The target is a PemK-like, MazF-like toxin of a type II toxin-antitoxin system from Lachnospira.

Target sequence: MAANIKQGDIIEVVGIDFVPLVINNNENARDAKVMVCPIIDEDKNNDKHVYVEGEKIKGYACCDQVRRINLLAKQYKAIDHISYEDIAKITRTVNSMMNFF

Starting minibinder sequence: SSLSKAELAAQKAELREALQAVADKFDEADEIDGFVYYLHAAGKRVIREFNKKHPLFLKLEEGRRFFARLMRRILRRFGFDFDGDDDDVFIN

Predicted starting complex, target first:
Amino acid sequence: MAANIKQGDIIEVVGIDFVPLVINNNENARDAKVMVCPIIDEDKNNDKHVYVEGEKIKGYACCDQVRRINLLAKQYKAIDHISYEDIAKITRTVNSMMNFF
Amino acid sequence: SSLSKAELAAQKAELREALQAVADKFDEADEIDGFVYYLHAAGKRVIREFNKKHPLFLKLEEGRRFFARLMRRILRRFGFDFDGDDDDVFIN
Repeated sequence: MAANIKQGDIIEVVGIDFVPLVINNNENARDAKVMVCPIIDEDKNNDKHVYVEGEKIKGYACCDQVRRINLLAKQYKAIDHISYEDIAKITRTVNSMMNFF
Repeated sequence: SSLSKAELAAQKAELREALQAVADKFDEADEIDGFVYYLHAAGKRVIREFNKKHPLFLKLEEGRRFFARLMRRILRRFGFDFDGDDDDVFIN
């Protein structure tokens, strides 16, 4: 079902009008829910947007627009994958948004 | 400048219950737009209200460590992994 989608995958999802990048480290993929950022072409000079490169797809991962989506009833496929280094940049950027004091 | 053992335990339990309630609410929703933004806002509200009641807890190293471990566990529940010594990330 969603078992083959992993952190760093760029996916296509039927009915979704943006390009999702999967950012969660989900060892429990039973519920088919993923956390995604949109990848956009434009550099908006936003410090929460992280430049990433896959094999074919490159752009800016919008870490300020993280969405939880449920893939269970959707048609989807992995179309690319970003490097571990780019995953680490995204993780640090998301962590920086979690300052509670 | 310090809390009794009983006070510390009670305040840990209160903070855990409040933050877990936020996490449970987010886990109930099937899909969420702006997940990090809204989770952060809800967490800040809990912390602000907690600090009004218990102004010393998060000034103590043990309180900050407890908060960091708790938040790391909550965020890991949603697939966000915080490796290493990340206590400063959540607090400053």

All structures and binding effects here are computed predictions, not measurements.

## Round 1: Asp30Thr

The binder's loop residue Asp30 rests against the target's Asn70 and hydrogen-bonds to it. Versus the running best, for now the starting design, Asp30Thr is predicted to bind worse. Threonine only grazes the target's Lys33, Arg68 and Asn70, and neighboring Glu31 loses its hydrogen bond to the Asn70 backbone. The carboxylate probably helps seat this loop, so Asp30 stays.

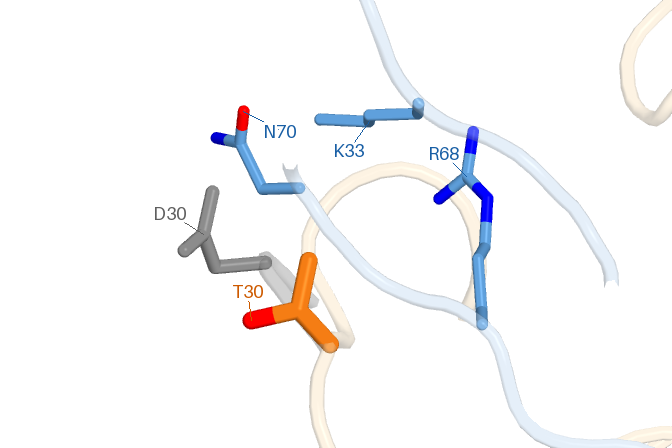
Asp30Thr, with the old side chain in gray, the new one in orange, and the target's Lys33, Arg68 and Asn70 in blue. Each close-up shows one of several predicted models, with close polar atoms joined by dashes; some don't hold up in repeat predictions, and the text doesn't count them.

## Round 2: Phe78Val

Phe78, in the binder's third helix, lies against the target's Met35 and Arg68. Basically, Phe78Val leaves predicted binding about where it was. Valine scarcely reaches either residue, and the binder's Asp27 loses its salt bridge to Arg68. The ring's contacts appear dispensable, but with nothing gained, Phe78 remains.

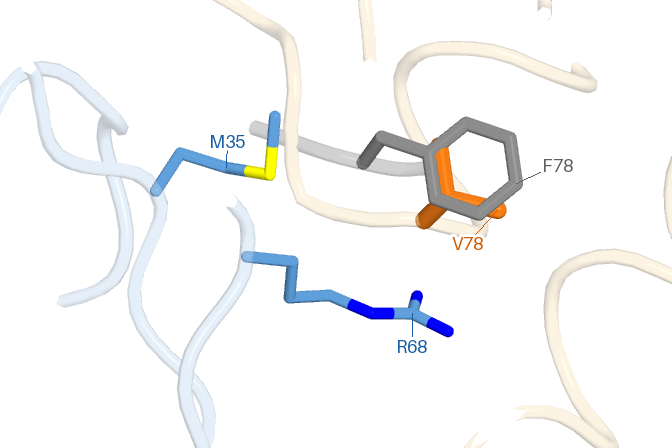
Phe78Val beside the target's Met35 and Arg68.

## Round 3: Phe35Leu and Phe67Tyr

Phe35, in the binder's second helix, touches the target's Met35, Val66 and Arg68 and shares a backbone hydrogen bond with Val66. Phe67, in the third helix, meets the target's terminal Phe100 and Phe101. For Phe35Leu with Phe67Tyr, the predicted binding verdict is strongly unfavorable.

Leu35 keeps the backbone bond but packs only against Met35. Tyr67 retains Phe101 and hydrogen-bonds to the backbone of Met98 and Phe100. Reduced nonpolar packing may outweigh those new bonds, though neither substitution can be blamed alone. Both are dropped.

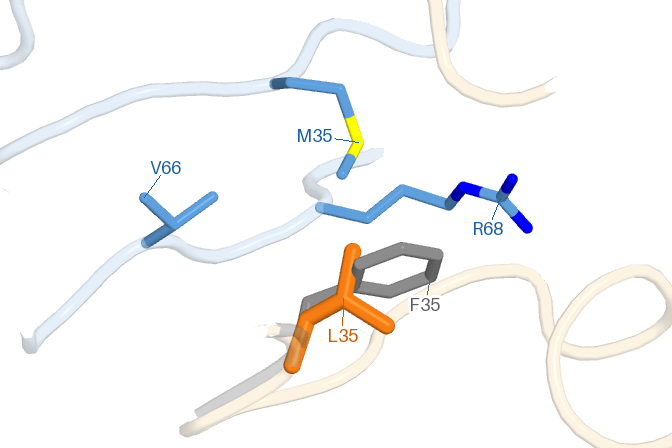
Phe35Leu with the target's Met35, Val66 and Arg68.

## Round 4: Phe82Leu

The binder's loop residue Phe82 leans on Asn95 in a target helix. My guess from the model is that Phe82Leu strengthens binding. Leucine settles against Thr91, a turn earlier in that helix, where a smaller, more flexible nonpolar side chain may fit more easily than a ring. This design becomes the running best.

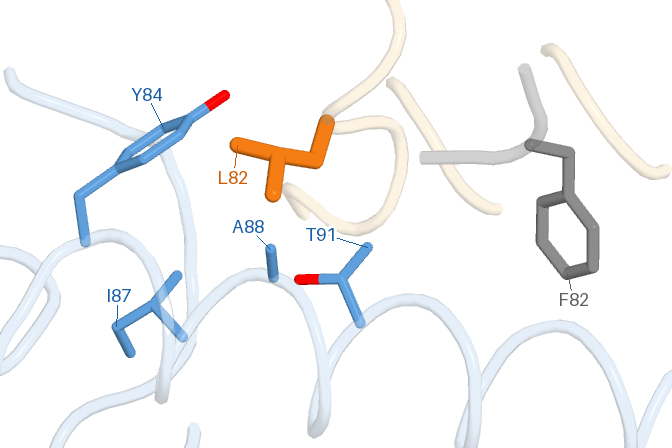
Phe82Leu, with the old binder laid onto the new pose, near the target's Tyr84, Ile87, Ala88 and Thr91.

## Round 5: Gly79Pro

Gly79, just past the binder's third helix, makes a backbone hydrogen bond with the target's Asn25. Against the running best, Gly79Pro is predicted to leave a far poorer binder. The model cannot place it on the target with confidence. Proline lacks an amide hydrogen and restricts the backbone, either of which could disrupt this turn. Gly79 stays.

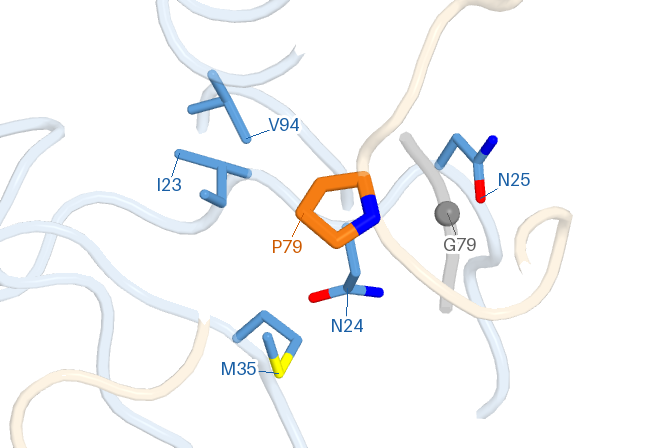
Gly79Pro with the target's Ile23, Asn24, Asn25, Met35 and Val94.

## Round 6: Leu39Glu

Leu39, in the binder's second helix, sits against the target's Met98. On inspection, Leu39Glu severely impairs predicted binding. Glutamate finds no stable partner, and the binder's Glu31 and Ile32 lose hydrogen bonds to the target backbone. A charge is probably costly in this nonpolar setting, and the disturbance seems to reach the loop. Leu39 is retained.

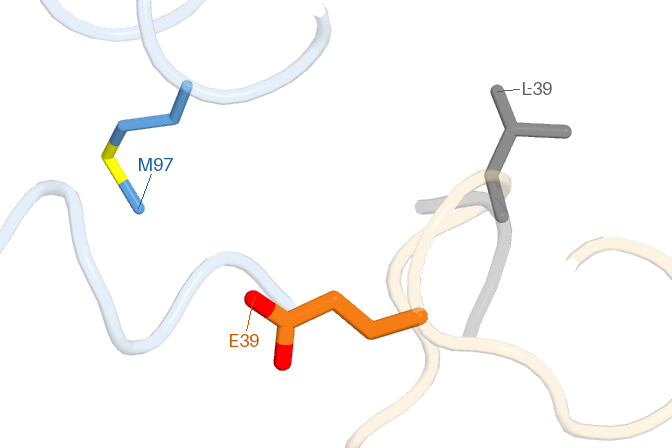
Leu39Glu near the target's Met97, with the old binder laid onto the new pose.

## Round 7: His40Phe and Met71Leu

His40, in the binder's second helix, touches the target's Met98 and Phe100 and hydrogen-bonds to the Asn99 backbone. Met71, in the third helix, also touches Phe100. Versus the running best, His40Phe with Met71Leu is predicted to bind far worse.

Phe40 contacts Met97 and Met98 but cannot make the hydrogen bond, while Leu71 still reaches Phe100. Losing histidine's polar anchor is a plausible cause, although branching at position 71 could also matter. Neither is kept.

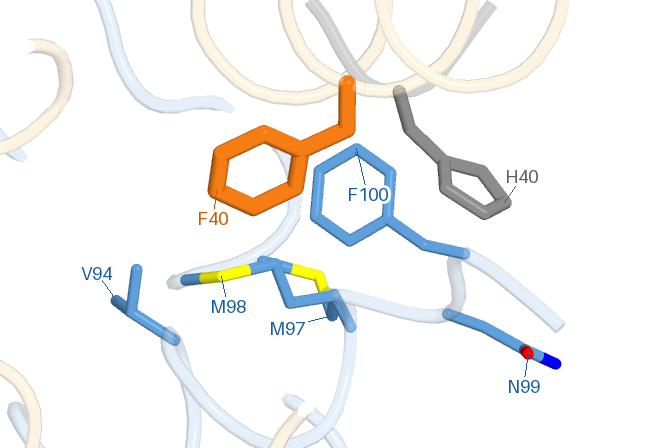
His40Phe with the target's Val94, Met97, Met98, Asn99 and Phe100.

## Round 8: Phe35Asp and Val36Ala

In the running best, the binder's Phe35 contacts the target's Met35 and Val66, and adjacent Val36 covers Val66, Met97 and Met98. Basically, Phe35Asp with Val36Ala pushes predicted binding sharply downward.

Neither new residue holds a lasting contact, and the binder shifts on the target. Adding charge and removing bulk together probably undoes this hydrophobic anchor, with each substitution's share unknown. Both are discarded.

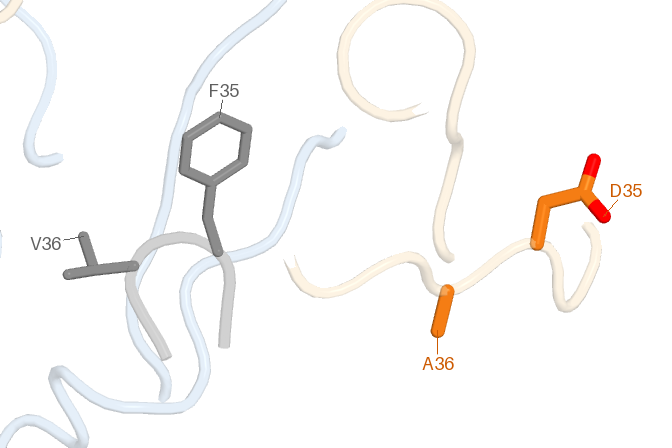
Phe35Asp and Val36Ala, with the old binder laid onto the new pose and no target residue near enough to draw.

## Round 9: Arg64Lys

Arg64, in the binder's third helix, lies against the target's Phe101. Looking at Arg64Lys, the predicted binding verdict is favorable. Lysine keeps that contact, while the binder's Ile47 now also reaches Phe101 and Ile32 meets the target's Arg68. A slimmer side chain that keeps the positive charge may let the target's tail settle better. Lys64 joins Leu82 in the running best.

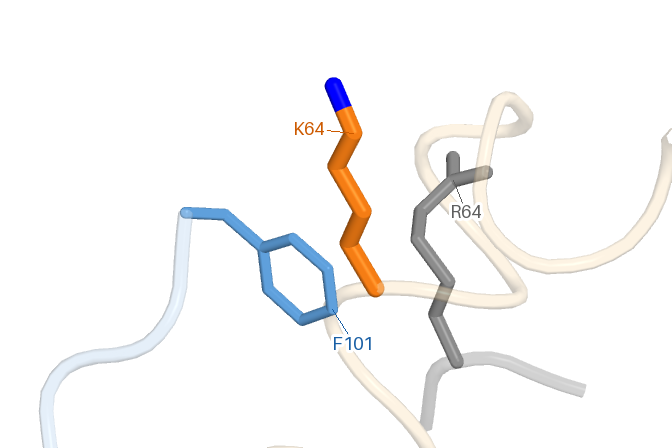
Arg64Lys against the target's Phe101.

## Round 10: Asp83His

The binder's loop residue Asp83 touches the target's Tyr84 and hydrogen-bonds to it. My guess from the model is that Asp83His leaves binding essentially unchanged. Histidine preserves both interactions, suggesting that a negative charge is not required here. The running best keeps Asp83.

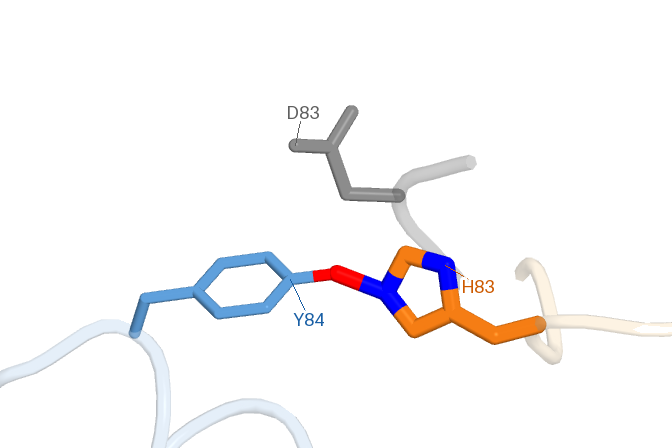
Asp83His beside the target's Tyr84, with the old binder laid onto the new pose.

## Round 11: Glu31Asp

The binder's loop residue Glu31 lies along the target's Ile69 and Asn70, hydrogen-bonds to the Asn70 backbone and forms a salt bridge with Lys74. Against the running best, Glu31Asp is predicted to leave a poorer binder.

Aspartate keeps only the hydrogen bond, and neighboring Asp30 trades Asn70 for the target's Lys33. The charge is the same, so the missing methylene likely costs the reach to Lys74. Glu31 stays.

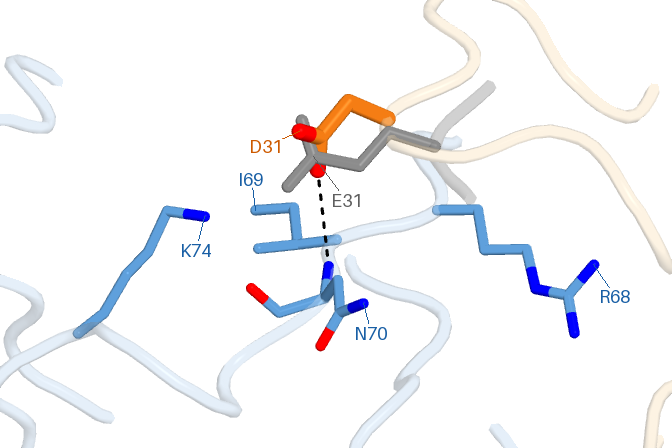
Glu31Asp with the target's Arg68, Ile69, Asn70 and Lys74.

## Round 12: Gly79Leu

The binder's Gly79 meets the target's Asn25 through its backbone alone. On inspection, Gly79Leu impairs predicted binding. Leucine keeps that hydrogen bond and adds packing against the target's Ile23 and Met35, but the binder's Gly34 loses its backbone bond to Val66. Together with the proline result, this suggests the turn needs glycine's small size or backbone freedom. Gly79 is retained.

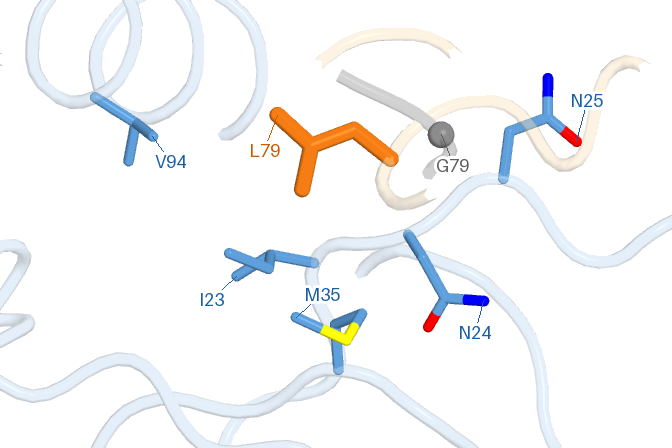
Gly79Leu among the target's Ile23, Asn24, Asn25, Met35 and Val94.

## Round 13: Ile47Leu and Phe78Ser

Ile47, in the binder's second helix, contacts the target's Phe100 and Phe101, while Phe78 now only brushes Asn24, Met35 and Arg68. Versus the running best, Ile47Leu with Phe78Ser is predicted to bind worse.

Leu47 keeps both aromatic partners, Ser78 stays marginal, and the binder's Asp27 loses its bonds to Arg68. Valine at 78 also cost that salt bridge with little effect, so serine's polarity or leucine's shape may matter more. The pair is dropped.

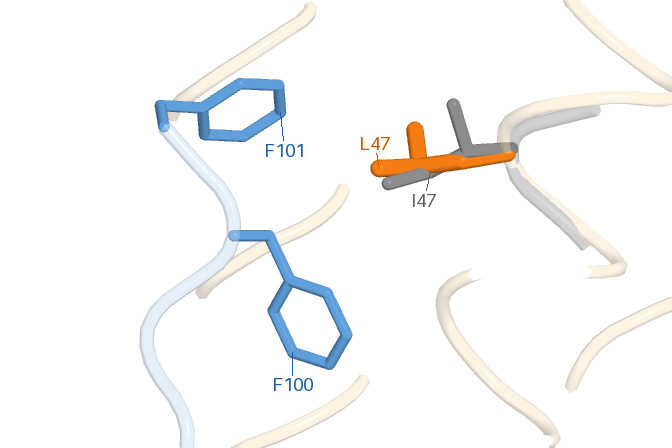
Ile47Leu against the target's Phe100 and Phe101.

## Round 14: Asp30Thr

With Lys64 and Leu82 in place, the binder's Asp30 still touches and hydrogen-bonds to the target's Asn70. Basically, Asp30Thr pushes predicted binding downward here too. Threonine loses Asn70 and only skims Lys33 and Arg68. The same result in two backgrounds supports a role for the aspartate's hydrogen bond, and Asp30 stays.

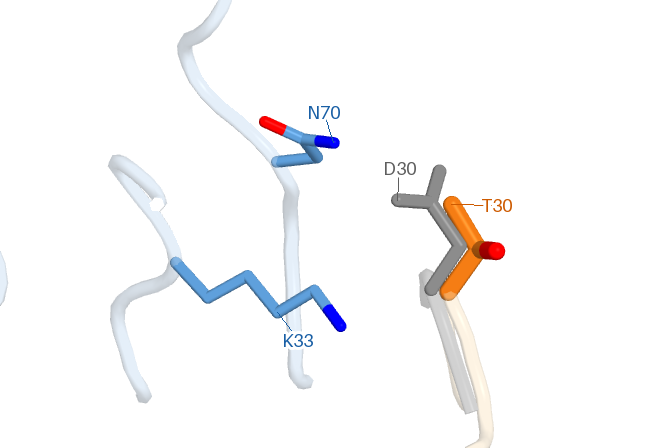
Asp30Thr near the target's Lys33 and Asn70.

## Round 15: Ala21Arg and Leu58Phe

Ala21, in the binder's first helix, has no regular contact with the target, while loop residue Leu58 touches the target's Phe101. Looking at Ala21Arg with Leu58Phe, the predicted binding verdict is favorable.

Arg21 also makes no lasting contact, and Phe58 keeps Phe101. Packing between the two rings is an appealing explanation, but an indirect effect of Arg21 cannot be excluded. Both enter the running best.

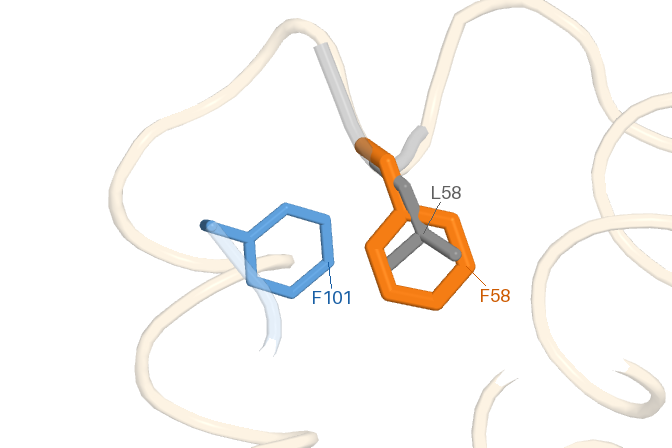
Leu58Phe against the target's Phe101.

## Round 16: Leu75Ile

Leu75, in the binder's third helix, spans the target's Asn95 and Met98. My guess from the model is that Leu75Ile greatly weakens binding. Isoleucine holds only Met98, and the binder's Leu82 loses the target's Thr91. Moving the branch closer to the backbone probably spoils a close fit against this target helix. Leu75 stays.

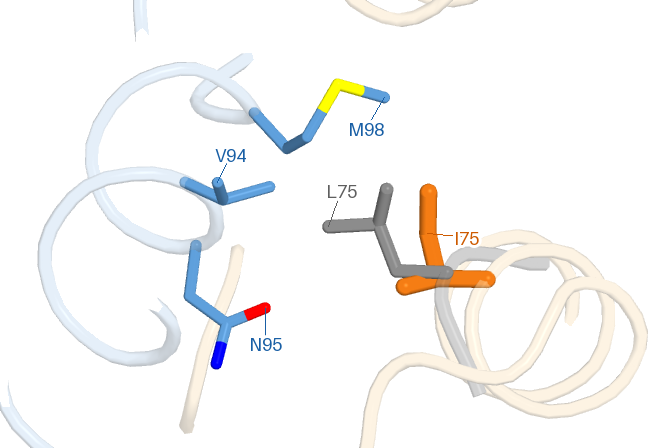
Leu75Ile with the target's Val94, Asn95 and Met98.

## Round 17: Lys64Met

The binder's Lys64 rests against the target's Phe101. Against the running best, Lys64Met is predicted to leave a poorer binder. Methionine still touches Phe101, so the contacts do not explain the drop. Lysine's charge may favor the aromatic ring or the chain's terminal carboxylate, and since arginine also fares worse, shape probably counts too. Lys64 is kept.

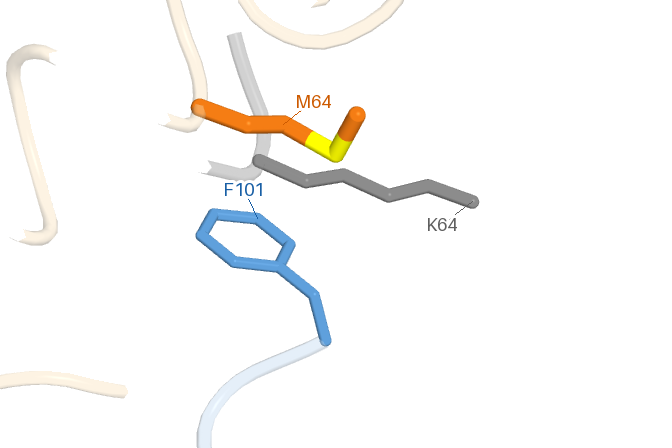
Lys64Met beside the target's Phe101.

## Round 18: Asp27Glu

Asp27, in the binder's first helix, engages the target's Arg68 through a salt bridge and a backbone hydrogen bond. On inspection, Asp27Glu hardly moves predicted binding. Glutamate preserves both interactions, and the flexible arginine can probably accommodate either acid. Asp27 remains.

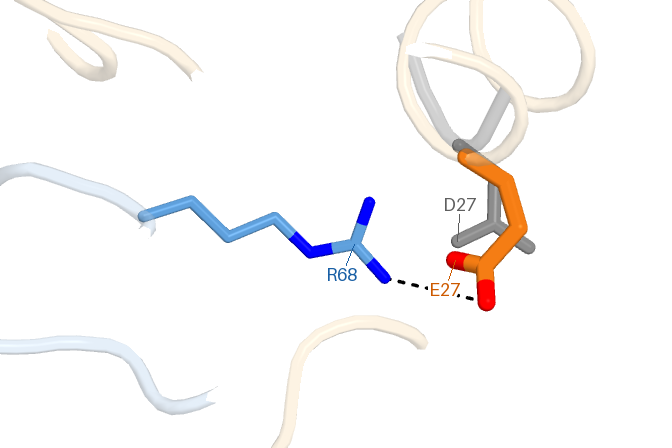
Asp27Glu with the target's Arg68.

## Round 19: Ile32Lys

The binder's loop residue Ile32 shares a backbone hydrogen bond with the target's Arg68 and lies against that residue. Versus the running best, Ile32Lys is predicted to bind worse. The backbone bond survives, but both position 32 and the binder's Phe78 lose their packing with Arg68. A positive charge beside arginine likely suits the site less than a nonpolar side chain, so Ile32 stays.

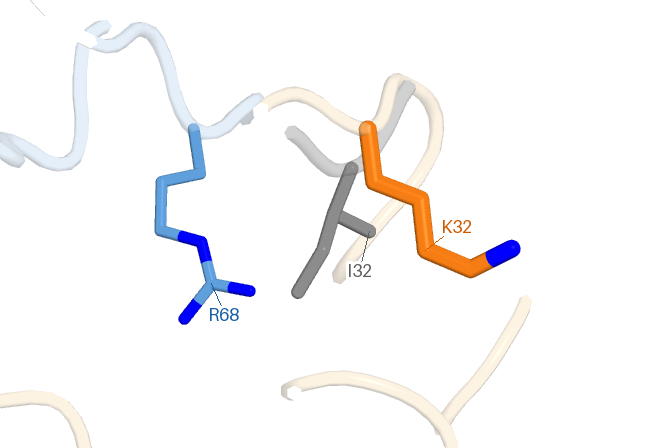
Ile32Lys beside the target's Arg68.

## The final design

The overall best comes from round 15 and carries Ala21Arg, Leu58Phe, Arg64Lys and Phe82Leu. It is predicted to bind far better than the starting design, with a confidently modelled interface.

Final sequence: SSLSKAELAAQKAELREALQRVADKFDEADEIDGFVYYLHAAGKRVIREFNKKHPLFFKLEEGKRFFARLMRRILRRFGFDLDGDDDDVFIN

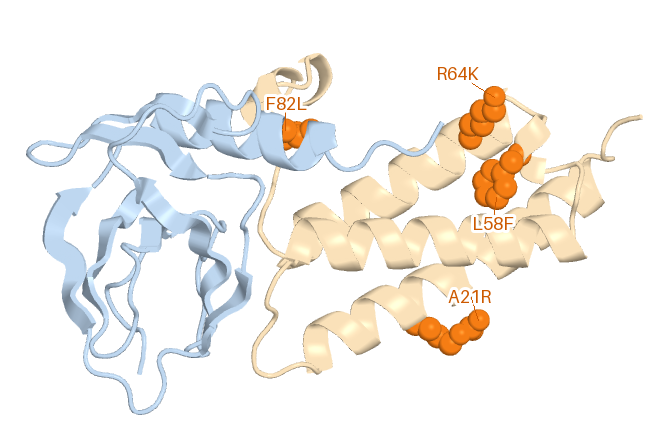
The whole final complex, with the target in pale blue, the binder in pale orange and the side chains that differ from the start as orange spheres.

## What this target wants

The predictions favor a closely fitted nonpolar surface over the target's Met35, Val66 and residues 94 to 101. The binder supplies it through Phe35, Val36, Leu39, Leu75 and Phe80, with Leu82 preferred to phenylalanine near the target's Thr91. Around the target's Phe100 and Phe101, the favored design places Ile47, Phe58, Phe67 and Met71, with lysine preferred at 64 and His40 bonding to the Asn99 backbone. Evidence for positions 35, 36, 40, 47, 58, 67 and 71 comes only from paired substitutions.

Along the target's strand from Arg67 to Asn70, the predictions favor backbone pairing supported by acidic side chains: Asp30 for Asn70, the longer Glu31 for Lys74, and either acid at 27 for Arg68, with nonpolar Ile32 alongside. Glycine is favored at 79, where the binder's backbone meets the target's Asn25. Position 78 tolerates valine, and position 83 histidine.

The predictions argue against charge at binder position 39, positive charge at 32, a shorter acid at 31, threonine at 30, isoleucine at 75, and proline or bulk at 79.